# Side-chain substitutions in a minibinder against ribonuclease P protein component 3

A surface that mixes nonpolar side chains with arginines poses a chemical problem: a binder must shield the greasy groups from water while leaving the charges solvated or paired. Here, a 64-residue helical minibinder faced such a site on ribonuclease P protein component 3 from Halorubrum lacusprofundi.

Target sequence: MYEAVHAHPDGDATVARHAATAERYGYEGIVVRTREALDPASKSSEHADEATALRDEYGIDVVDAVEIDADNATSASGAVGNYRSDRTVVCVVGGDDGLNRFAVEEPRVDVLVRPMGGGDFNHVLAKAARDNGVHVEFDLGPLFRATGGKRVRALADLRKLREIVTYYDTPHVVSANPRSHLDLRAPREVVAAAEAVGFDAEWVREGLRAWGEIATRNRERRSEAFIEPGVRRGRYEEDG

Starting binder sequence: GKQPLYDFIDFMYEEGLATKEEVAEYKEFIEEKDPNTLNVDKEMEVFQLLYELNKKFLAEKANQ

Here is the predicted structure of the unmutated complex.
Amino acid sequence: MYEAVHAHPDGDATVARHAATAERYGYEGIVVRTREALDPASKSSEHADEATALRDEYGIDVVDAVEIDADNATSASGAVGNYRSDRTVVCVVGGDDGLNRFAVEEPRVDVLVRPMGGGDFNHVLAKAARDNGVHVEFDLGPLFRATGGKRVRALADLRKLREIVTYYDTPHVVSANPRSHLDLRAPREVVAAAEAVGFDAEWVREGLRAWGEIATRNRERRSEAFIEPGVRRGRYEEDG
Amino acid sequence: GKQPLYDFIDFMYEEGLATKEEVAEYKEFIEEKDPNTLNVDKEMEVFQLLYELNKKFLAEKANQ
């Protein structure tokens, strides 16, 4: 199971601090949402990349990513174009109708994060996300850290999102959306809190695994794009 | 109506699972609902789940 974290300068802890805490809590890896906090995996083959050094030191996977928080769909589209080739996981912040629609209609987007805020997430968007293989984030952070009205609104929004997502079998991820190592929760704690609010435990575990599955898939695609064209040319006599 | 929801929110306060400030905010969330489209059973389920979540966090804090 993986967690997707905000690191310095966007978050309140270093990648190293997140990795150390996540390892103690039994996570298999972290996805670093903060672009500036970690160099892209494709960047320097001449240097040991920063993520490899962290994996070796902490004994968990460390995934380079980006969380695009754009003003509008045009800006989001430009940012996806800039980062897709460099970043293992590409996330777009939703919560507005234009950004939600852009993200679920864009196959180069891996995750639509936080769709419920000010935007309408509905059956049309859930079907589009499914059809394009875009994962929808369930942000459990407010269940742990918000109080009062914000907490009840977040719970109501998560329940609505679950009804829509499960009806259409839309791909999903789960995160506590940690901004520091102090916001990290062990996987069993995340699952137990979600169960208390009516989520199925295995469905939540699938959502925690999905971050790593996206990362593995995208690394394989990058590797296959390098090798597979050469292999295919020699492998089958090129069937015609 | 809304009265069963208010009664449950007050019950959360009596159980020590909501502060006075939280009770006011929970009631405001219900006040914002359109009476013509309000589903009392659905909203009651939301508050019952919130009760279980808050009870779990109280138990976790006691063990830290």
């Amino acid at each position: 199971m993986y967690e997707a974290v905000h690191a310095h300068p966007d978050g309140d802890a270093t990648v190293a601090r997140h990795a150390a805490t996540a390892e103690r809590y039994g996570y298999e890896g972290i996805v670093v949402r903060t672009r500036e906090a970690l160099d892209p995996a494709s960047k320097s083959s001449e240097h040991a990349d920063e993520a490899t050094a962290l994996r070796d030191e902490y004994g968990i996977d460390v995934v380079d990513a980006v969380e695009i928080d754009a003003d509008n769909a045009t800006s989001a589209s430009g940012a996806v174009g800039n980062y897709r080739s460099d970043r293992t996981v590409v996330c777009v912040v939703g919560g507005d109708d234009g950004l939600n629609r852009f993200a679920v209609e864009e196959p180069r987007v891996d995750v639509l994060v936080r769709p419920m805020g000010g935007g309408d997430f509905n059956h049309v968007l859930a079907k589009a996300a499914r059809d394009n293989g875009v994962h929808v984030e369930f942000d459990l952070g407010p269940l742990f850290r918000a109080t009062g009205g914000k907490r009840v609104r977040a719970l109501a929004d998560l329940r609505k999102l679950r009804e829509i997502v499960t009806y259409y079998d839309t791909p999903h991820v789960v995160s506590a959306n940690p901004r520091s190592h102090l916001d990290l929760r062990a996987p069993r704690e995340v699952v137990a809190a979600a169960e208390a609010v009516g989520f199925d435990a295995e469905w939540v575990r699938e959502g925690l695994r999905a971050w790593g599955e996206i990362a593995t898939r995208n690394r394989e695609r990058r590797s296959e794009a390098f090798i597979e064209p050469g292999v295919r040319r020699g492998r089958y006599e090129e069937d015609g | 109506g809304k009265q069963p929801l208010y009664d449950f929110i007050d019950f959360m306060y009596e159980e020590g699972l909501a502060t006075k400030e939280e009770v006011a905010e929970y009631k405001e969330f219900i006040e914002e609902k359109d009476p013509n489209t309000l589903n009392v059973d659905k909203e009651m389920e939301v508050f019952q789940l919130l009760y279980e979540l808050n009870k779990k966090f109280l138990a976790e804090k006691a063990n830290q």

All structures and binding effects below were predicted by computation, not measured. Each design was made from, and compared with, the best one so far, called the template.

## Design 1: L53M

L53M appeared inconsequential for predicted binding. On binder helix 3, Leu53 had rested against target Leu143 and Val197. Methionine kept Val197 and exchanged Leu143 for Arg151. Binder Lys56 gained a hydrogen bond to the backbone of target Ala192, while binder Phe57 lost its packing. These changes may have cancelled out, and the template was retained.

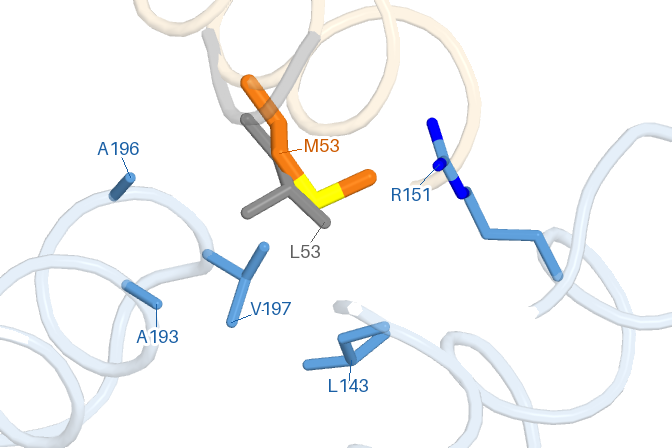
L53M is shown with the old side chain in gray, the new one in orange, and target Leu143, Arg151 and Val197 among the residues in blue. Dashes in these pictures mark polar contacts in a single prediction; the description keeps to bonds found in a majority of the models.

## Design 2: L53V

With L53V in place, predicted binding was far weaker than for the template. The binder could not be placed reliably, so no new contacts explained the loss. Valine is shorter than leucine and less suited to a helix, and perhaps could not reach target Leu143 and Val197. Leucine stayed.

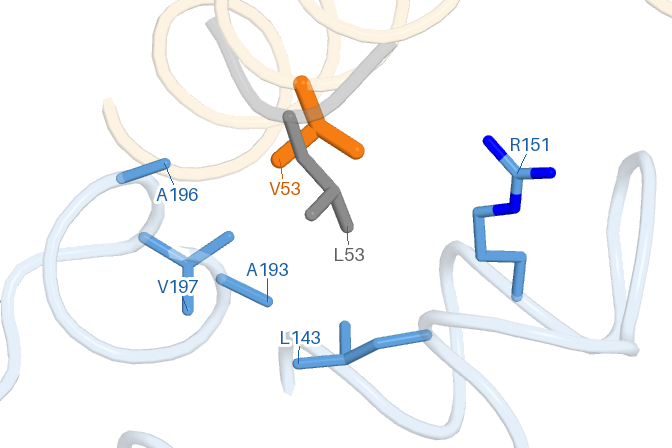
L53V is shown beside target Leu143, Arg151 and Val197.

## Design 3: F29D

The F29D variant, built from the template, was modelled as the weaker binder and set aside. On binder helix 2, Phe29 had covered target Val152, Arg153 and Ala156, whereas aspartate only grazed Gly149. The salt bridge from binder Glu32 to target Arg153 also disappeared, and two binder lysines came near target arginines. Lost nonpolar cover and charge repulsion probably both contributed.

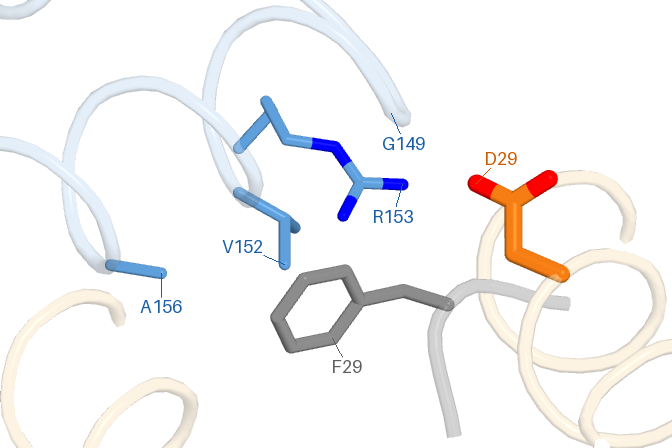
F29D is shown with target Gly149, Val152, Arg153 and Ala156.

## Design 4: L50F

The computed outcome of L50F was a more stable complex, and this design became the template. On binder helix 3, Leu50 had touched target Arg151 and Val152, while phenylalanine touched only Arg151. Binder Phe29 and Glu32 lost target Arg153, and binder Phe47 lost target Val152. An aromatic ring can stack favorably on arginine, but the contacts alone did not explain the gain.

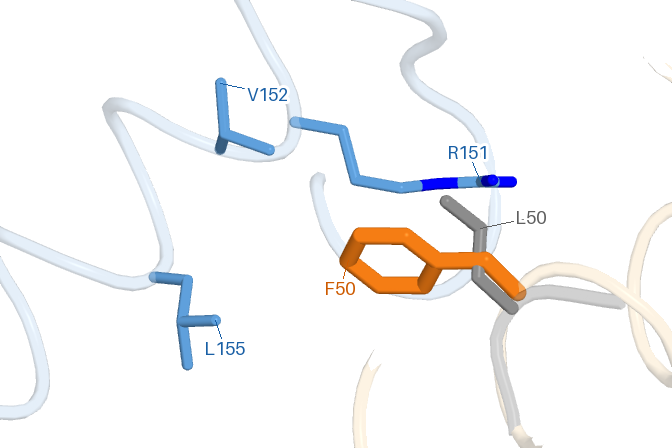
L50F is shown near target Arg151, Val152 and Leu155, with the old binder overlaid on the new pose.

## Design 5: V46T

The V46T variant was one to drop, as its predicted binding was probably worse. Val46, on binder helix 3, had packed against target Val197; threonine merely brushed Val152, Leu155 and Arg159. Replacing a methyl group with a hydroxyl may have been costly in these largely nonpolar surroundings, despite contacts gained elsewhere.

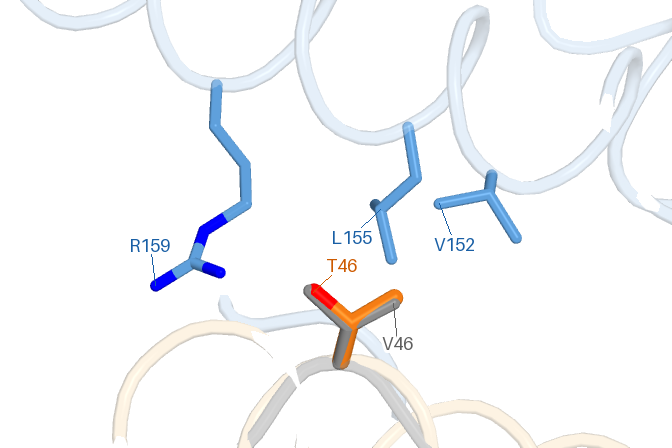
V46T is overlaid beside target Val152, Leu155 and Arg159.

## Design 6: K20Q/E43T/E45K/N54Q

Should the binder carry K20Q/E43T/E45K/N54Q, the prediction was that affinity would fall sharply. No dependable arrangement emerged, and the template stood. Binder Lys20 had made no lasting contact, but on helix 3, Glu43 had paired with target Arg159, Glu45 had skimmed target Ala196, and Asn54 had hydrogen-bonded to target Arg151. Removing acids and adding a lysine near arginines plausibly hurt, although no single substitution could be blamed.

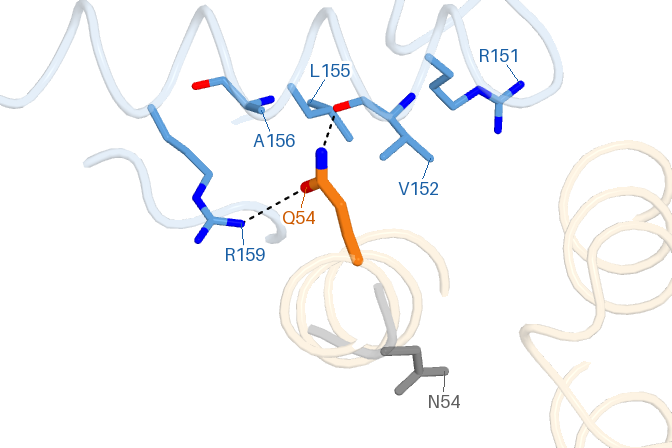
N54Q is overlaid with target Arg151, Val152, Leu155 and Arg159 in view.

## Design 7: F29W/V46I/F50Y/N54Q

F29W/V46I/F50Y/N54Q appeared highly detrimental to predicted binding and was discarded. Binder Phe29, Val46, Phe50 and Asn54 had engaged target Val152, Val197, Arg151 and again Arg151, respectively. Every replacement was larger, so crowding was a possible cause, but the modelled complex was too uncertain to show it.

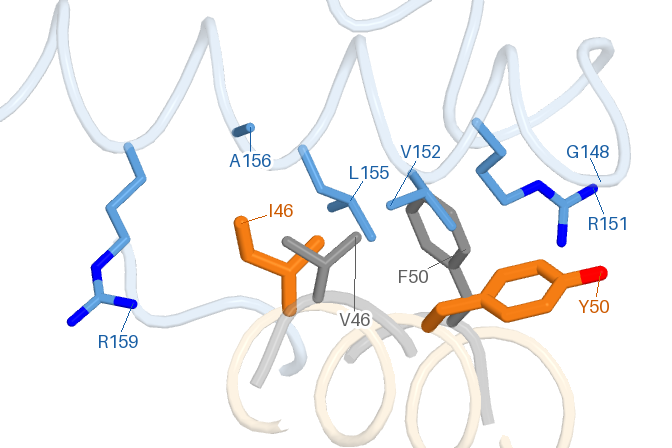
F50Y and V46I are overlaid near target Arg151, Val152, Leu155 and Arg159.

## Design 8: K33E/E43F/L49I/L53D

With K33E/E43F/L49I/L53D in place, modelled binding was much weaker than for the template, which was kept. The binder found no trustworthy position. Its loop residue Lys33 and helical Glu43 had both lain near target Arg159, while its Leu49 and Leu53 had touched target Ala193 and Phe144, respectively. Losing the Glu43 salt bridge and putting a charge at position 53 may have outweighed any relief of lysine–arginine repulsion.

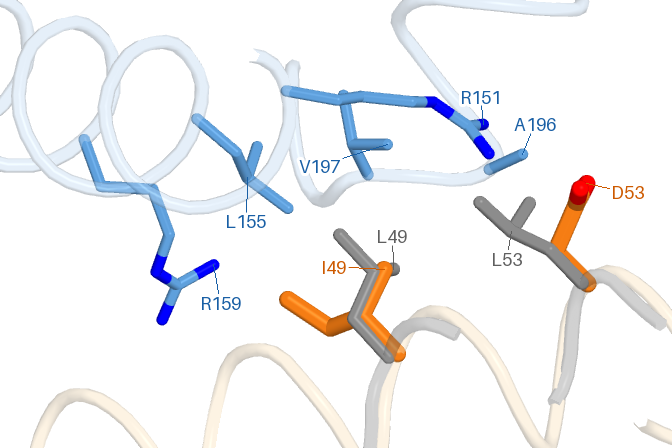
L49I and L53D are overlaid beside target Arg151, Leu155, Arg159 and Val197.

## Design 9: L49I

Built from the template, the L49I variant was predicted to be by far the stronger binder, and it was carried forward. On binder helix 3, Leu49 had met target Ala193, whereas isoleucine settled against Leu155. The two side chains are isomers, so the gain probably came from shape, with branching nearer the backbone fitting this nonpolar patch better. A useful substitution had thus been hidden within the previous, unfavorable group.

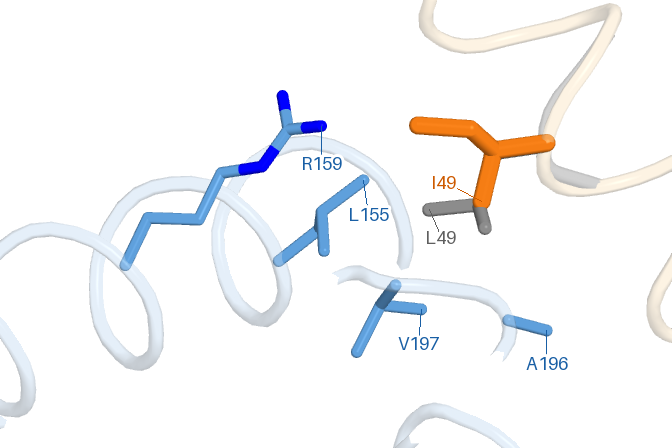
L49I is overlaid near target Leu155, Arg159, Ala196 and Val197.

## Design 10: F50L

The modelled outcome of F50L was a greatly destabilized complex, so phenylalanine stayed. Binder Phe50 had by now spanned target Arg151, Val152 and Leu155, and leucine missed Leu155. The binder also shifted, losing the hydrogen bond from its Tyr26 to target Arg151. In this template, the smaller side chain seemed to cover the patch less well.

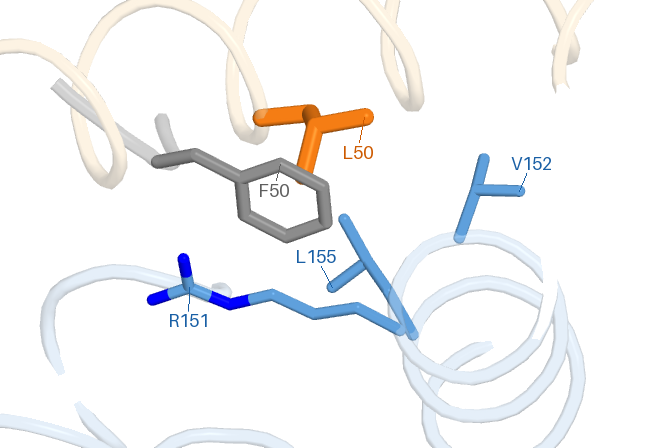
F50L is shown against target Arg151, Val152 and Leu155.

## Design 11: E45K

The E45K variant was rejected, being expected to bind far worse. Glu45, on binder helix 3, had formed a salt bridge with target Arg159. Lysine found no stable partner, and binder Ile49 lost target Leu155. The charge reversal likely removed an attraction and loosened the neighboring packing.

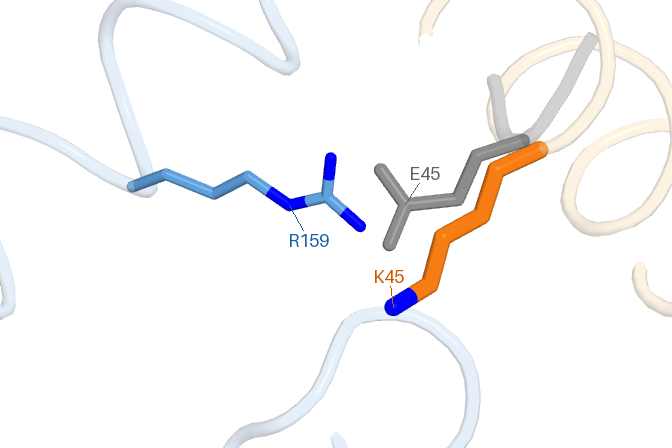
E45K is shown with target Arg159.

## Design 12: E25Y

Were the binder to carry E25Y, its affinity was predicted to fall steeply, so glutamate remained. Glu25, on binder helix 2, had lain against Thr147 in a target loop. A bulky ring may have fitted poorly there, though without a credible bound structure the cause stayed open.

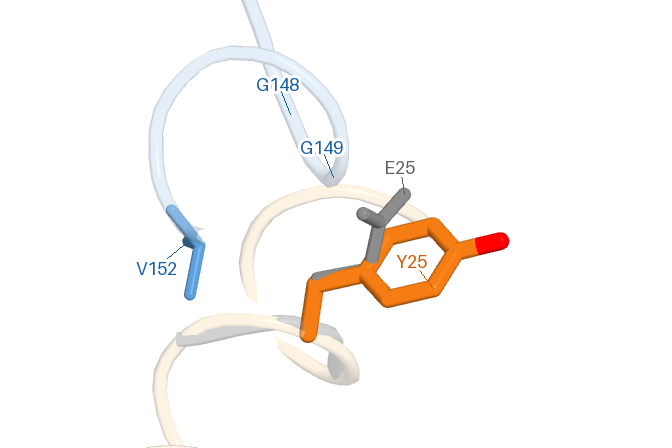
E25Y is overlaid beside target Gly148, Gly149 and Val152.

## Design 13: L53M

On the current template, L53M appeared strongly detrimental to predicted binding and was not adopted. Binder Leu53 had contacted target Ala193, while methionine reached Phe144. The binder moved, and its Tyr26 lost the hydrogen bond to target Arg151. This substitution had been neutral in the starting binder, which suggested that its effect depended on neighboring positions 49 and 50.

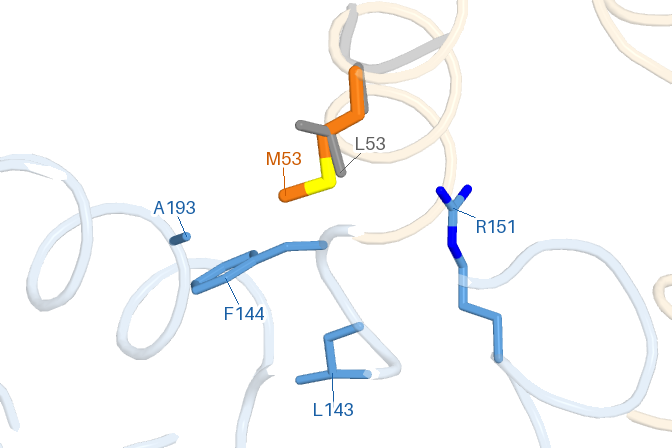
L53M is overlaid near target Leu143, Phe144, Arg151 and Ala193.

## Design 14: F11M/V46I/F50L/F57D

With F11M/V46I/F50L/F57D in place, computed binding was stronger than for the template, and all four substitutions were kept. Position 11, on binder helix 1, made no persistent target contact before or after. On helix 3, Val46 had touched target Val152 and Leu155, while isoleucine touched Leu155 and Ala156. Binder Phe57 had packed against target Phe144 and Ala193, whereas aspartate formed a salt bridge with Arg151.

The binder shifted, and its Leu50 now reached target Arg151, Val152 and Leu155, as phenylalanine had. The accompanying substitutions may therefore have compensated for F50L, although none could be credited alone.

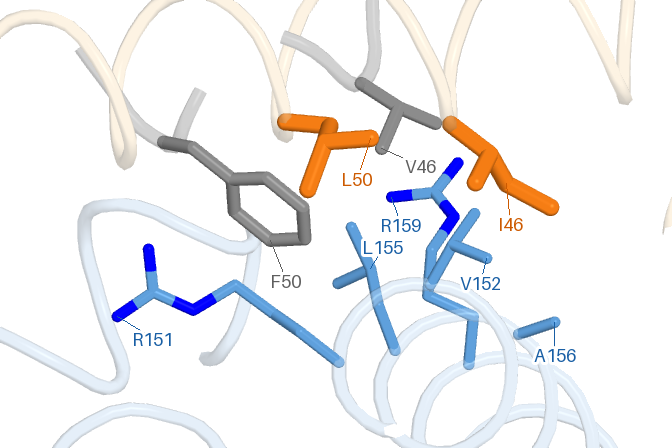
F50L and V46I are shown with target Arg151, Val152, Leu155 and Ala156.

## The resulting binder

Design 14 was the best overall, with a confidently modelled interface and far better predicted binding than the start. Its net substitutions were F11M/V46I/L49I/F57D.

Final binder sequence: GKQPLYDFIDMMYEEGLATKEEVAEYKEFIEEKDPNTLNVDKEMEIFQILYELNKKDLAEKANQ

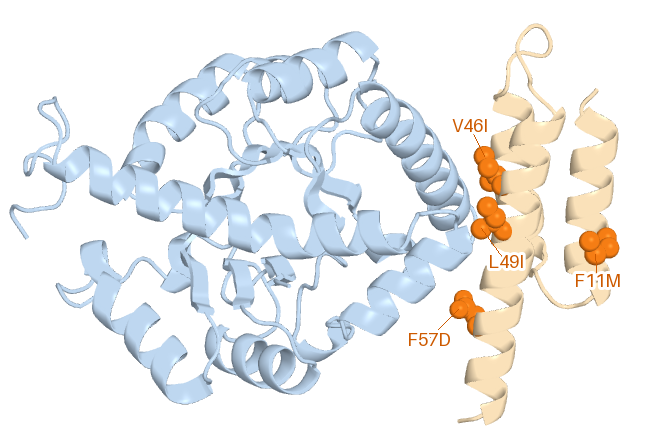
The whole final complex is shown with the target in pale blue, the binder in pale orange, and side chains that differ from the start as orange spheres.

## What this target wants from a binder

The predictions favored a nonpolar core on binder helix 3, with Ile46, Ile49, Leu50 and Leu53 together covering target Val152, Leu155, Ala156 and Val197. Isoleucine at position 49 had the clearest individual support. Position 50 preferred phenylalanine in single substitutions, although leucine served in the final combination. On helix 2, aromatic Tyr26 and Phe29 extended the cover over target Val152.

Around this core, the favored binder set acids against arginines: its Glu32, Glu45 and Asp57 paired with target Arg153, Arg159 and Arg151, respectively, and its Asn54 hydrogen-bonded to Arg151.

The predictions disfavored tyrosine at binder position 25, aspartate at 29, lysine at 45, valine at 53 and probably threonine at 46. Methionine at 53 was neutral in one template and very costly in another, so a substitution is worth reassessing whenever its neighbors change.